# Editing a minibinder against a hemerythrin-like protein

An arginine stands out from one helix of the target site, its positive charge next to a patch of leucines, methionines and an isoleucine. The target is a hemerythrin-like domain-containing protein from Herbaspirillum, and an 89-residue minibinder meets it mainly through the binder's second and third helices.

Target sequence: MVPSADRVVSLAPSGDNPPLAQRIPALLAEMDAEHREVLESVAALAVVPPTQFAAAYGALVAQIEQGFREEEKMMDAIGYSEIRAHRRDHAELLALLHRLRPYLEDGNAPLADIVMGMIPAMLVRHMAGMDQALALALRMQGGAAERH

Starting binder: SKVKKNFIKTFKKLAKLAKKISGIIIKGDLDDDEEDEKLLKKFEKAIKQAIKVAQAYAKDPKHGPVLYKALILLLDAYLDVLEEIKKKQ

All structures and binding effects here come from evaluating computer-generated interfaces, not from measurement. Each variant is built on and compared with the template, the best design so far. Edits always refer to binder residues.

## Y68→W + K69→Y + L79→T + L82→V

Problem: What do larger aromatics and smaller branched residues do along helix 3?

Solution: The variant is predicted to bind much more weakly, with no reliable pose. In the template, K69 pairs with target E92, and L79 nestles among target R99, L100, Y103 and L111. Tyrosine lacks the charge and threonine the hydrophobic reach, but neither can be singled out.

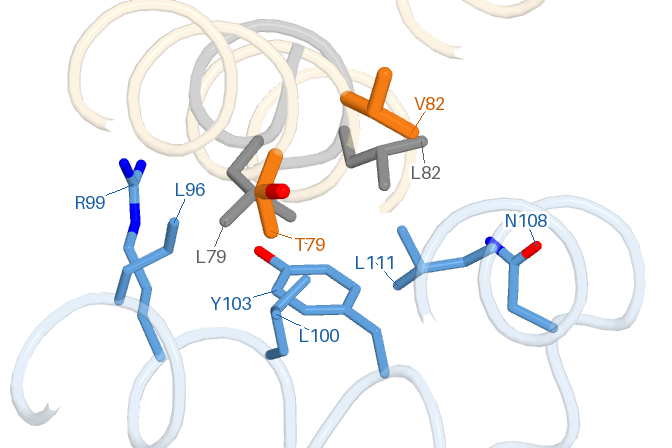
L79→T and L82→V laid onto the template's pose near target R99, L100 and Y103, with old side chains gray, new ones orange and target residues blue. The close-ups each come from a single predicted structure, whose polar contacts are dashed; the text counts only contacts that most of the models share.

## L71→M + D76→P

Problem: How do methionine and proline fare in mid-helix?

Solution: They are predicted to impair binding. Residue 71 moves from target M122 to M118. P76 touches target L96 but gives up aspartate's salt bridge and backbone hydrogen bond to R99, and it may also distort the helix.

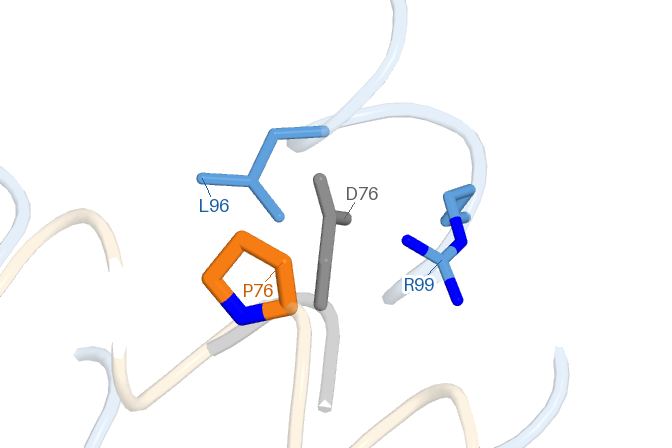
D76→P beside target L96 and R99.

## K48→M + D76→E + L79→E + L82→G

Problem: What if glutamates face target R99 while a lysine and a leucine are replaced?

Solution: Predicted binding is far weaker, and no dependable pose emerges. The edits remove K48's charge opposite target D113, strip the side chain that met target Y103, and put an acid in L79's hydrophobic seat. Any of these could contribute.

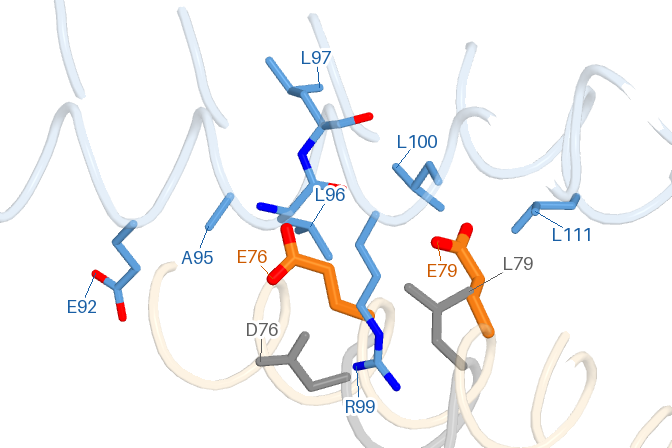
L79→E and D76→E overlaid on the template's pose near target L96, R99 and L100.

## K69→Q + L82→F

Problem: Can an amide face target E92, and a ring face Y103?

Solution: This pair is predicted to impair binding severely, leaving the pose uncertain. Glutamine cannot reproduce K69's salt bridge, and phenylalanine may be too bulky where L82 rests against the target tyrosine.

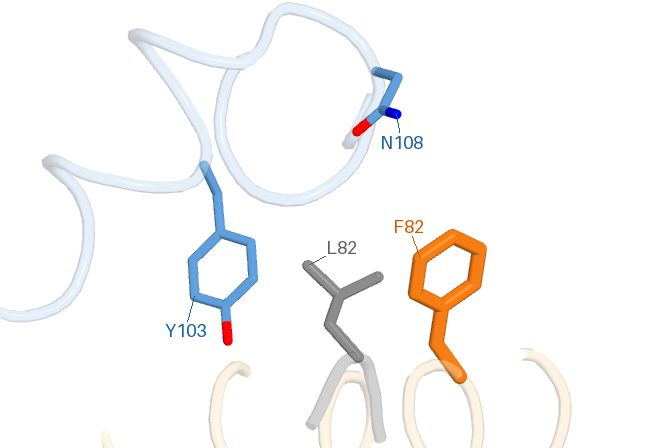
L82→F near target Y103 and N108.

## D76→E + L79→E

Problem: What do the two glutamates do on their own?

Solution: The variant is again predicted to bind far more weakly, without a trustworthy pose. D76→E keeps its charge, so L79→E is the likelier cause: burying a carboxylate against target L100 and L111 is costly, even near an arginine.

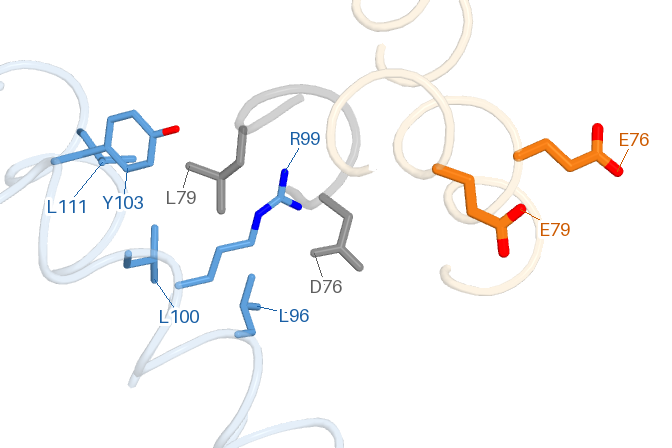
L79→E and D76→E placed on the template's pose by target R99, L100 and L111.

## I47→P + K69→H

Problem: What follows from proline in helix 2 and histidine in helix 3?

Solution: Weaker binding is predicted, and the model settles on no clear pose. Proline may disturb the helix where I47 leans on target I114. Histidine, shorter than lysine and mostly neutral, is probably a poorer partner for target E92.

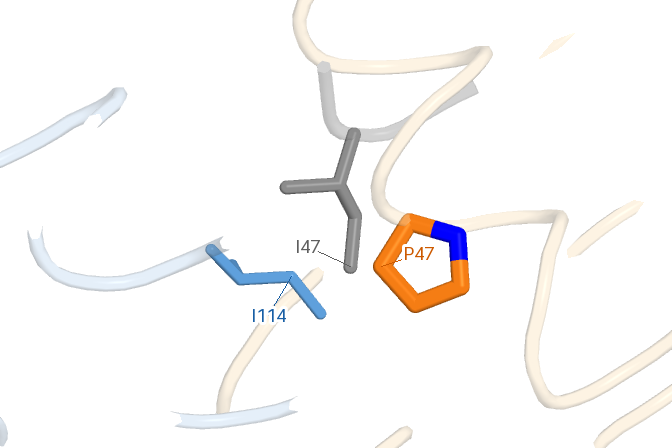
I47→P next to target I114.

## I51→V + L75→I

Problem: Do small changes of hydrophobic shape matter?

Solution: They are predicted to improve binding, and this variant becomes the template. V51 keeps target G117 and M118 but releases I114, while I75 retains leucine's contacts with L96 and M118. Binder Y78 also leaves I114, and E83 gains a hydrogen bond to target Y103. The helices may seat slightly differently.

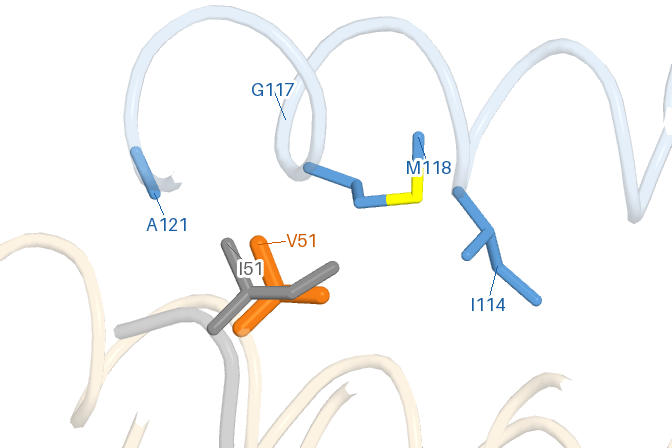
I51→V with target I114, G117 and M118.

## K48→L + A58→E

Problem: What happens when helix 2 loses a charge and the following loop gains one?

Solution: The variant is predicted to bind more weakly. L48 still touches target D113 and I114, but without a salt bridge. E58 keeps target V124 yet loses alanine's contact with R125, so opposite charges do not guarantee a pair. Binder L71 also slips off target M122.

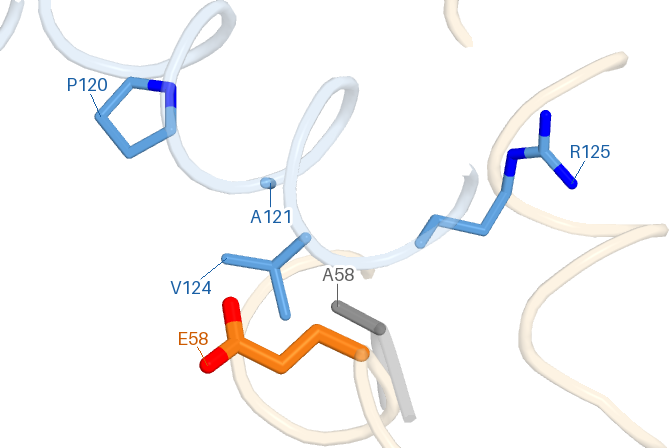
A58→E near target V124 and R125.

## K48→I + L79→M

Problem: Will other hydrophobic residues serve at these positions?

Solution: They are predicted to impair binding greatly. I48 keeps target I114 but loses the bridge to D113. M79 retains target R99, L100 and Y103 but misses L111, and the E83 hydrogen bond to Y103 disappears. Leucine's branched shape may matter as well as its greasiness.

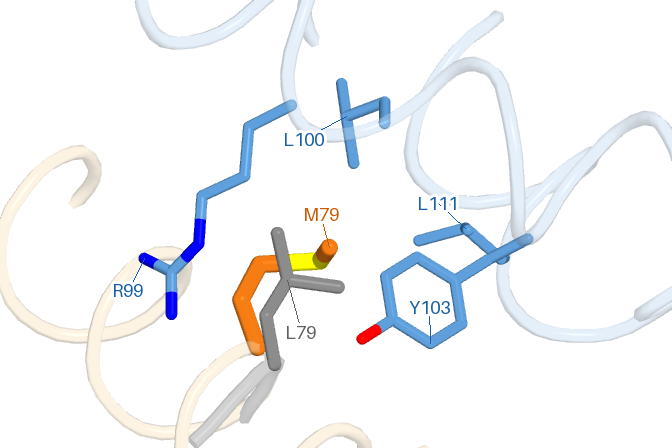
L79→M among target R99, L100, Y103 and L111.

## Q55→E + Y68→V + L73→K + I75→L

Problem: What comes of adding charges, shrinking Y68 and restoring L75?

Solution: Much weaker binding is predicted, and the pose shifts. E55 loses glutamine's hold on the target; a carboxylate cannot donate a hydrogen bond to the G117 backbone. V68 adds target A121 and L75 adds L100, but binder I47 and K48 leave I114. Residue 73 stays off the interface, so it might act through the fold.

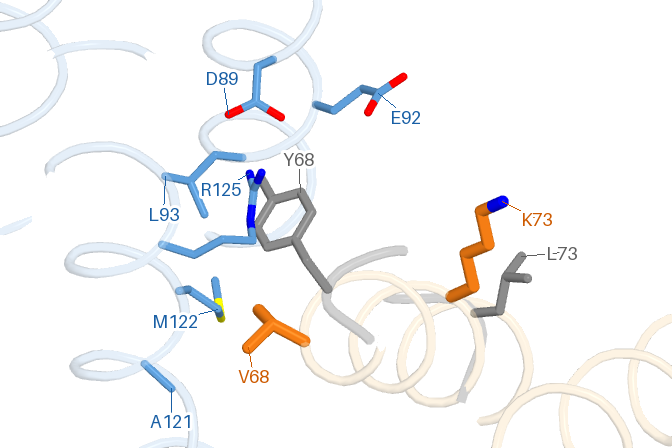
Y68→V and L73→K with target A121, M122 and R125.

## H63→Y + Y68→S + L74→A + D76→N

Problem: How do serine and asparagine fare opposite the target's arginines, alongside edits away from the interface?

Solution: The variant is predicted to bind more tightly and becomes the template. Where tyrosine lay against target M122 and R125, S68 hydrogen-bonds to R125. N76 trades the R99 salt bridge for a hydrogen bond and keeps the backbone one. Binder I75 also reaches target I114. Positions 63 and 74 make no lasting target contact, and the credit cannot be divided.

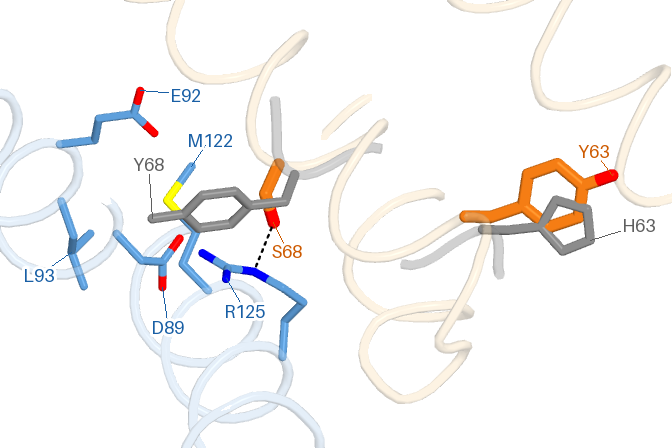
Y68→S and H63→Y with target M122 and R125.

## E44→Q + P65→R + K69→I + L71→D

Problem: What if charges are redistributed across both helices?

Solution: This is predicted to impair binding sharply, with no credible pose. D71 puts an acid where leucine met target M122, I69 cannot pair with E92, and R65 brings positive charge near R125. All are plausible liabilities.

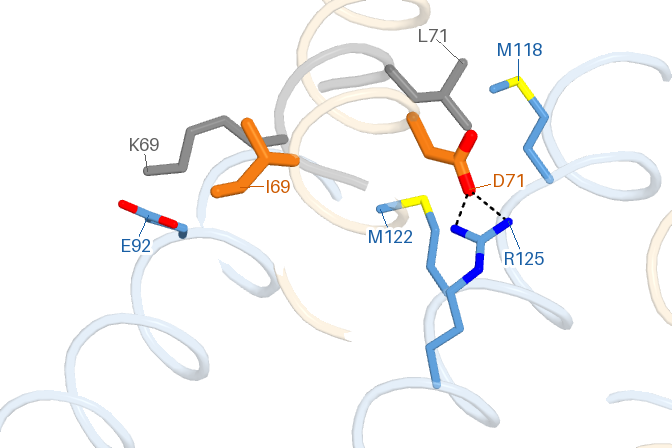
L71→D and K69→I near target E92, M118 and M122.

## E44→H + V51→I

Problem: What do histidine at 44 and a return to isoleucine at 51 bring?

Solution: Predicted binding is about the same, so the template stays. H44 keeps target P110, adds I114 and hydrogen-bonds to D113. I51 regains I114 as binder K48 loses it. New contacts need not bring a net gain.

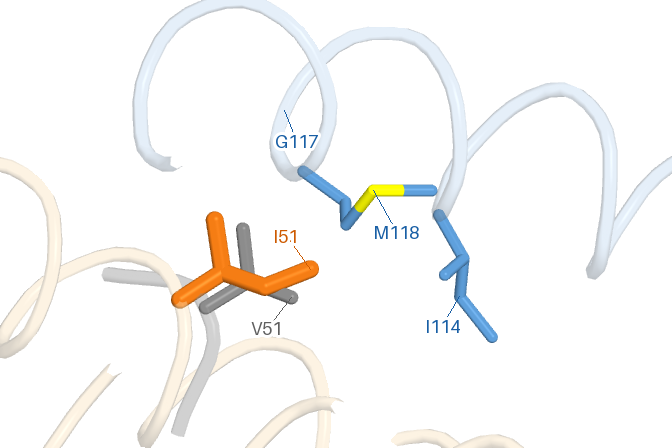
V51→I beside target I114, G117 and M118.

## K48→E + Q55→L

Problem: What does reversing the charge at 48 do, together with leucine at 55?

Solution: Binding is predicted to be essentially unchanged, and neither edit is kept. E48 loses the bridge to target D113 but still lies on I114, while L55 adds P120 to glutamine's A121 contact. Either the bridge is dispensable or the added packing compensates.

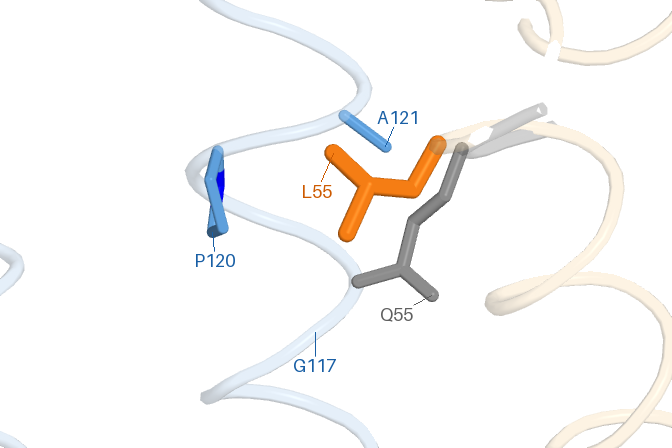
Q55→L near target G117, P120 and A121.

## A54→V + S68→V

Problem: How do valines suit the region around target A121 and R125?

Solution: They are predicted to leave binding much as it was, and the template stands. V54, like alanine, only grazes A121. V68 touches R125 without serine's hydrogen bond, while the binder backbone at A58 and D60 now bonds to that arginine, perhaps making up the difference.

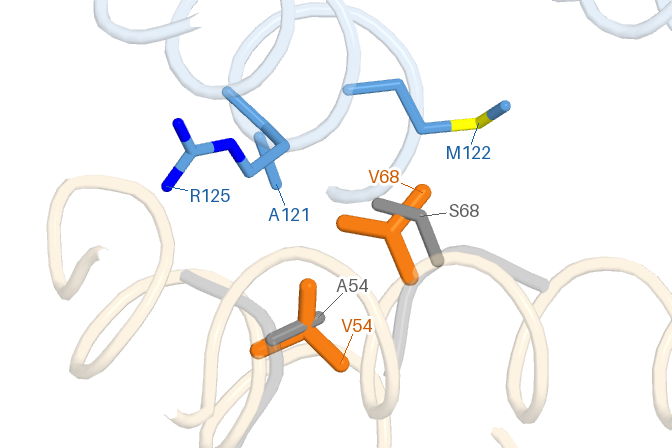
S68→V and A54→V with target A121, M122 and R125.

## I47→S + L71→F

Problem: Can one hydrophobic contact turn polar while another grows?

Solution: The variant is predicted to bind far more weakly and has no convincing pose. Serine offers little to target I114, and phenylalanine may crowd the space L71 fills beside M122.

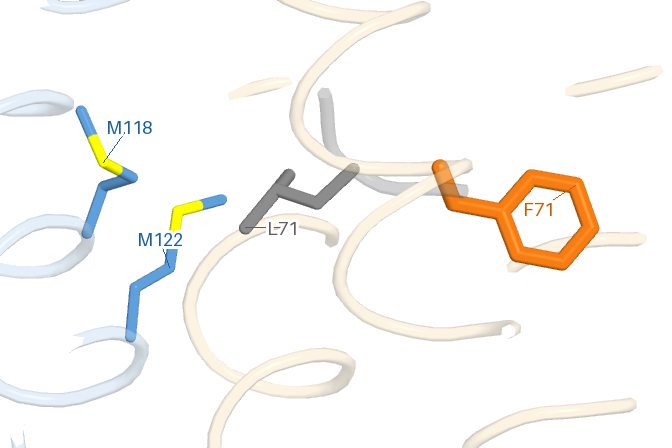
L71→F superimposed on the template's pose by target M118 and M122.

## F7→M + A54→V

Problem: What does V54 do when paired with an edit in helix 1?

Solution: The pair is predicted to improve binding and is carried forward. Residue 7 has no persistent target contact before or after, and residue 54 still just brushes target A121. The contacts do not explain the gain; altered packing within the binder is one possibility.

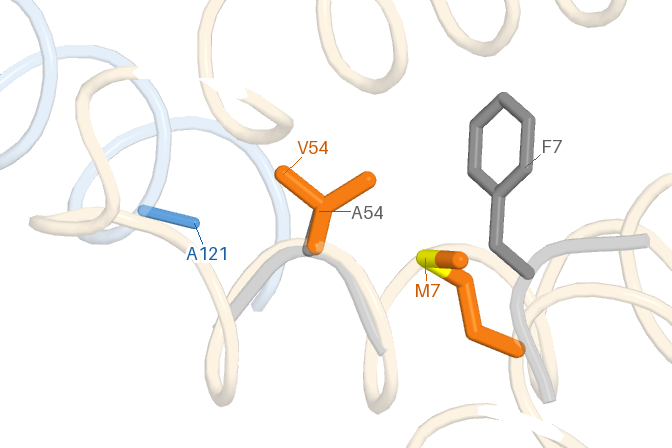
A54→V and F7→M with target A121.

## Q55→H + A58→Q + K69→E + L71→N

Problem: How does a more polar face suit the area around the target's methionines?

Solution: It is predicted to impair binding heavily, and no pose is well supported. E69 would face the like charge of target E92, and N71 replaces the leucine against M122. Changes to Q55 at target G117 and A58 at V124 may add to the cost.

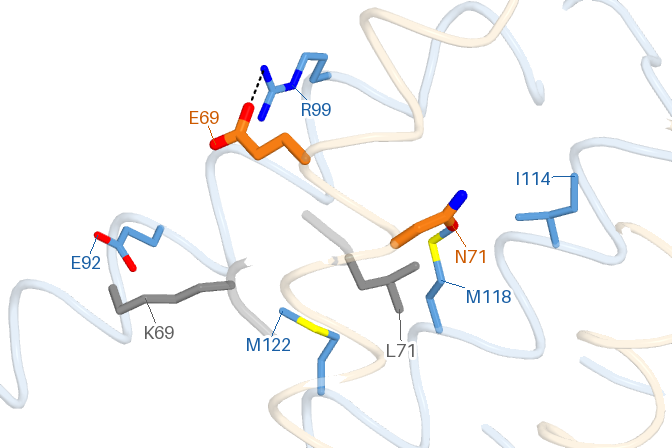
L71→N and K69→E near target E92, M118 and M122.

## E44→Q + N76→D

Problem: What if 76 regains its charge while 44 loses its own?

Solution: Predicted binding barely moves, and the template is retained. Q44 rests on target P110 as glutamate does. D76 restores the R99 salt bridge and keeps the backbone hydrogen bond, suggesting that amide and acid both suit this position.

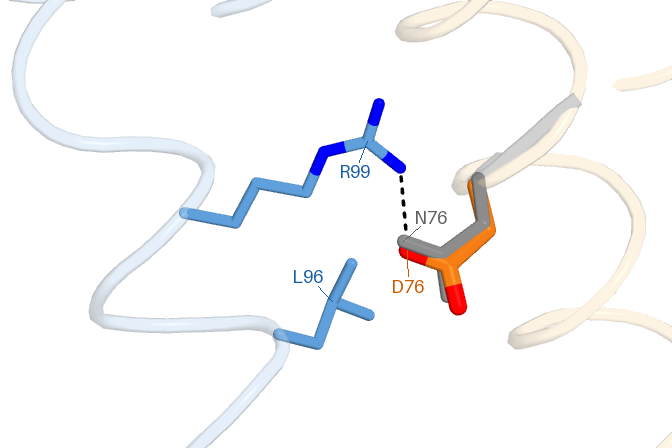
N76→D beside target L96 and R99.

## What this target wants from a binder

The best design carries F7→M + I51→V + A54→V + H63→Y + Y68→S + L74→A + L75→I + D76→N. It has a confidently modelled interface and is predicted to bind much more tightly than the start.

Final binder: SKVKKNMIKTFKKLAKLAKKISGIIIKGDLDDDEEDEKLLKKFEKAIKQAVKVVQAYAKDPKYGPVLSKALILAINAYLDVLEEIKKKQ

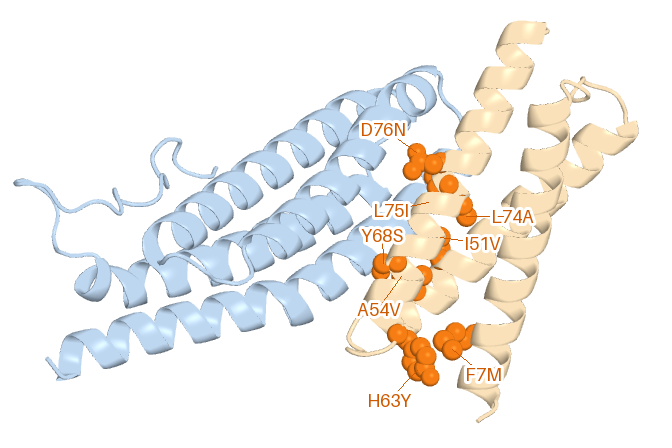
The final complex, with the target pale blue, the binder pale orange and side chains that differ from the start as orange spheres.

The predictions favor an aliphatic center: binder I47 and V51 against target I114, G117 and M118, L71 against M122, I75 against L96, L79 between L100 and L111, and L82 against Y103. Every variant replacing I47, L71, L79 or L82 is predicted to bind more weakly, though each carries other edits too.

Around that center, they favor polar partners: binder K69 for target E92, a small residue such as S68 by R125, and asparagine or aspartate at 76, with D80 and E83, around R99. Positions 44, 48 and 55 accept some substitutions, depending on the accompanying edits. The predictions argue against proline in the contact helices, polar or acidic residues in the hydrophobic seats, aromatic bulk at 71 or 82, and giving up the positive charge at 69.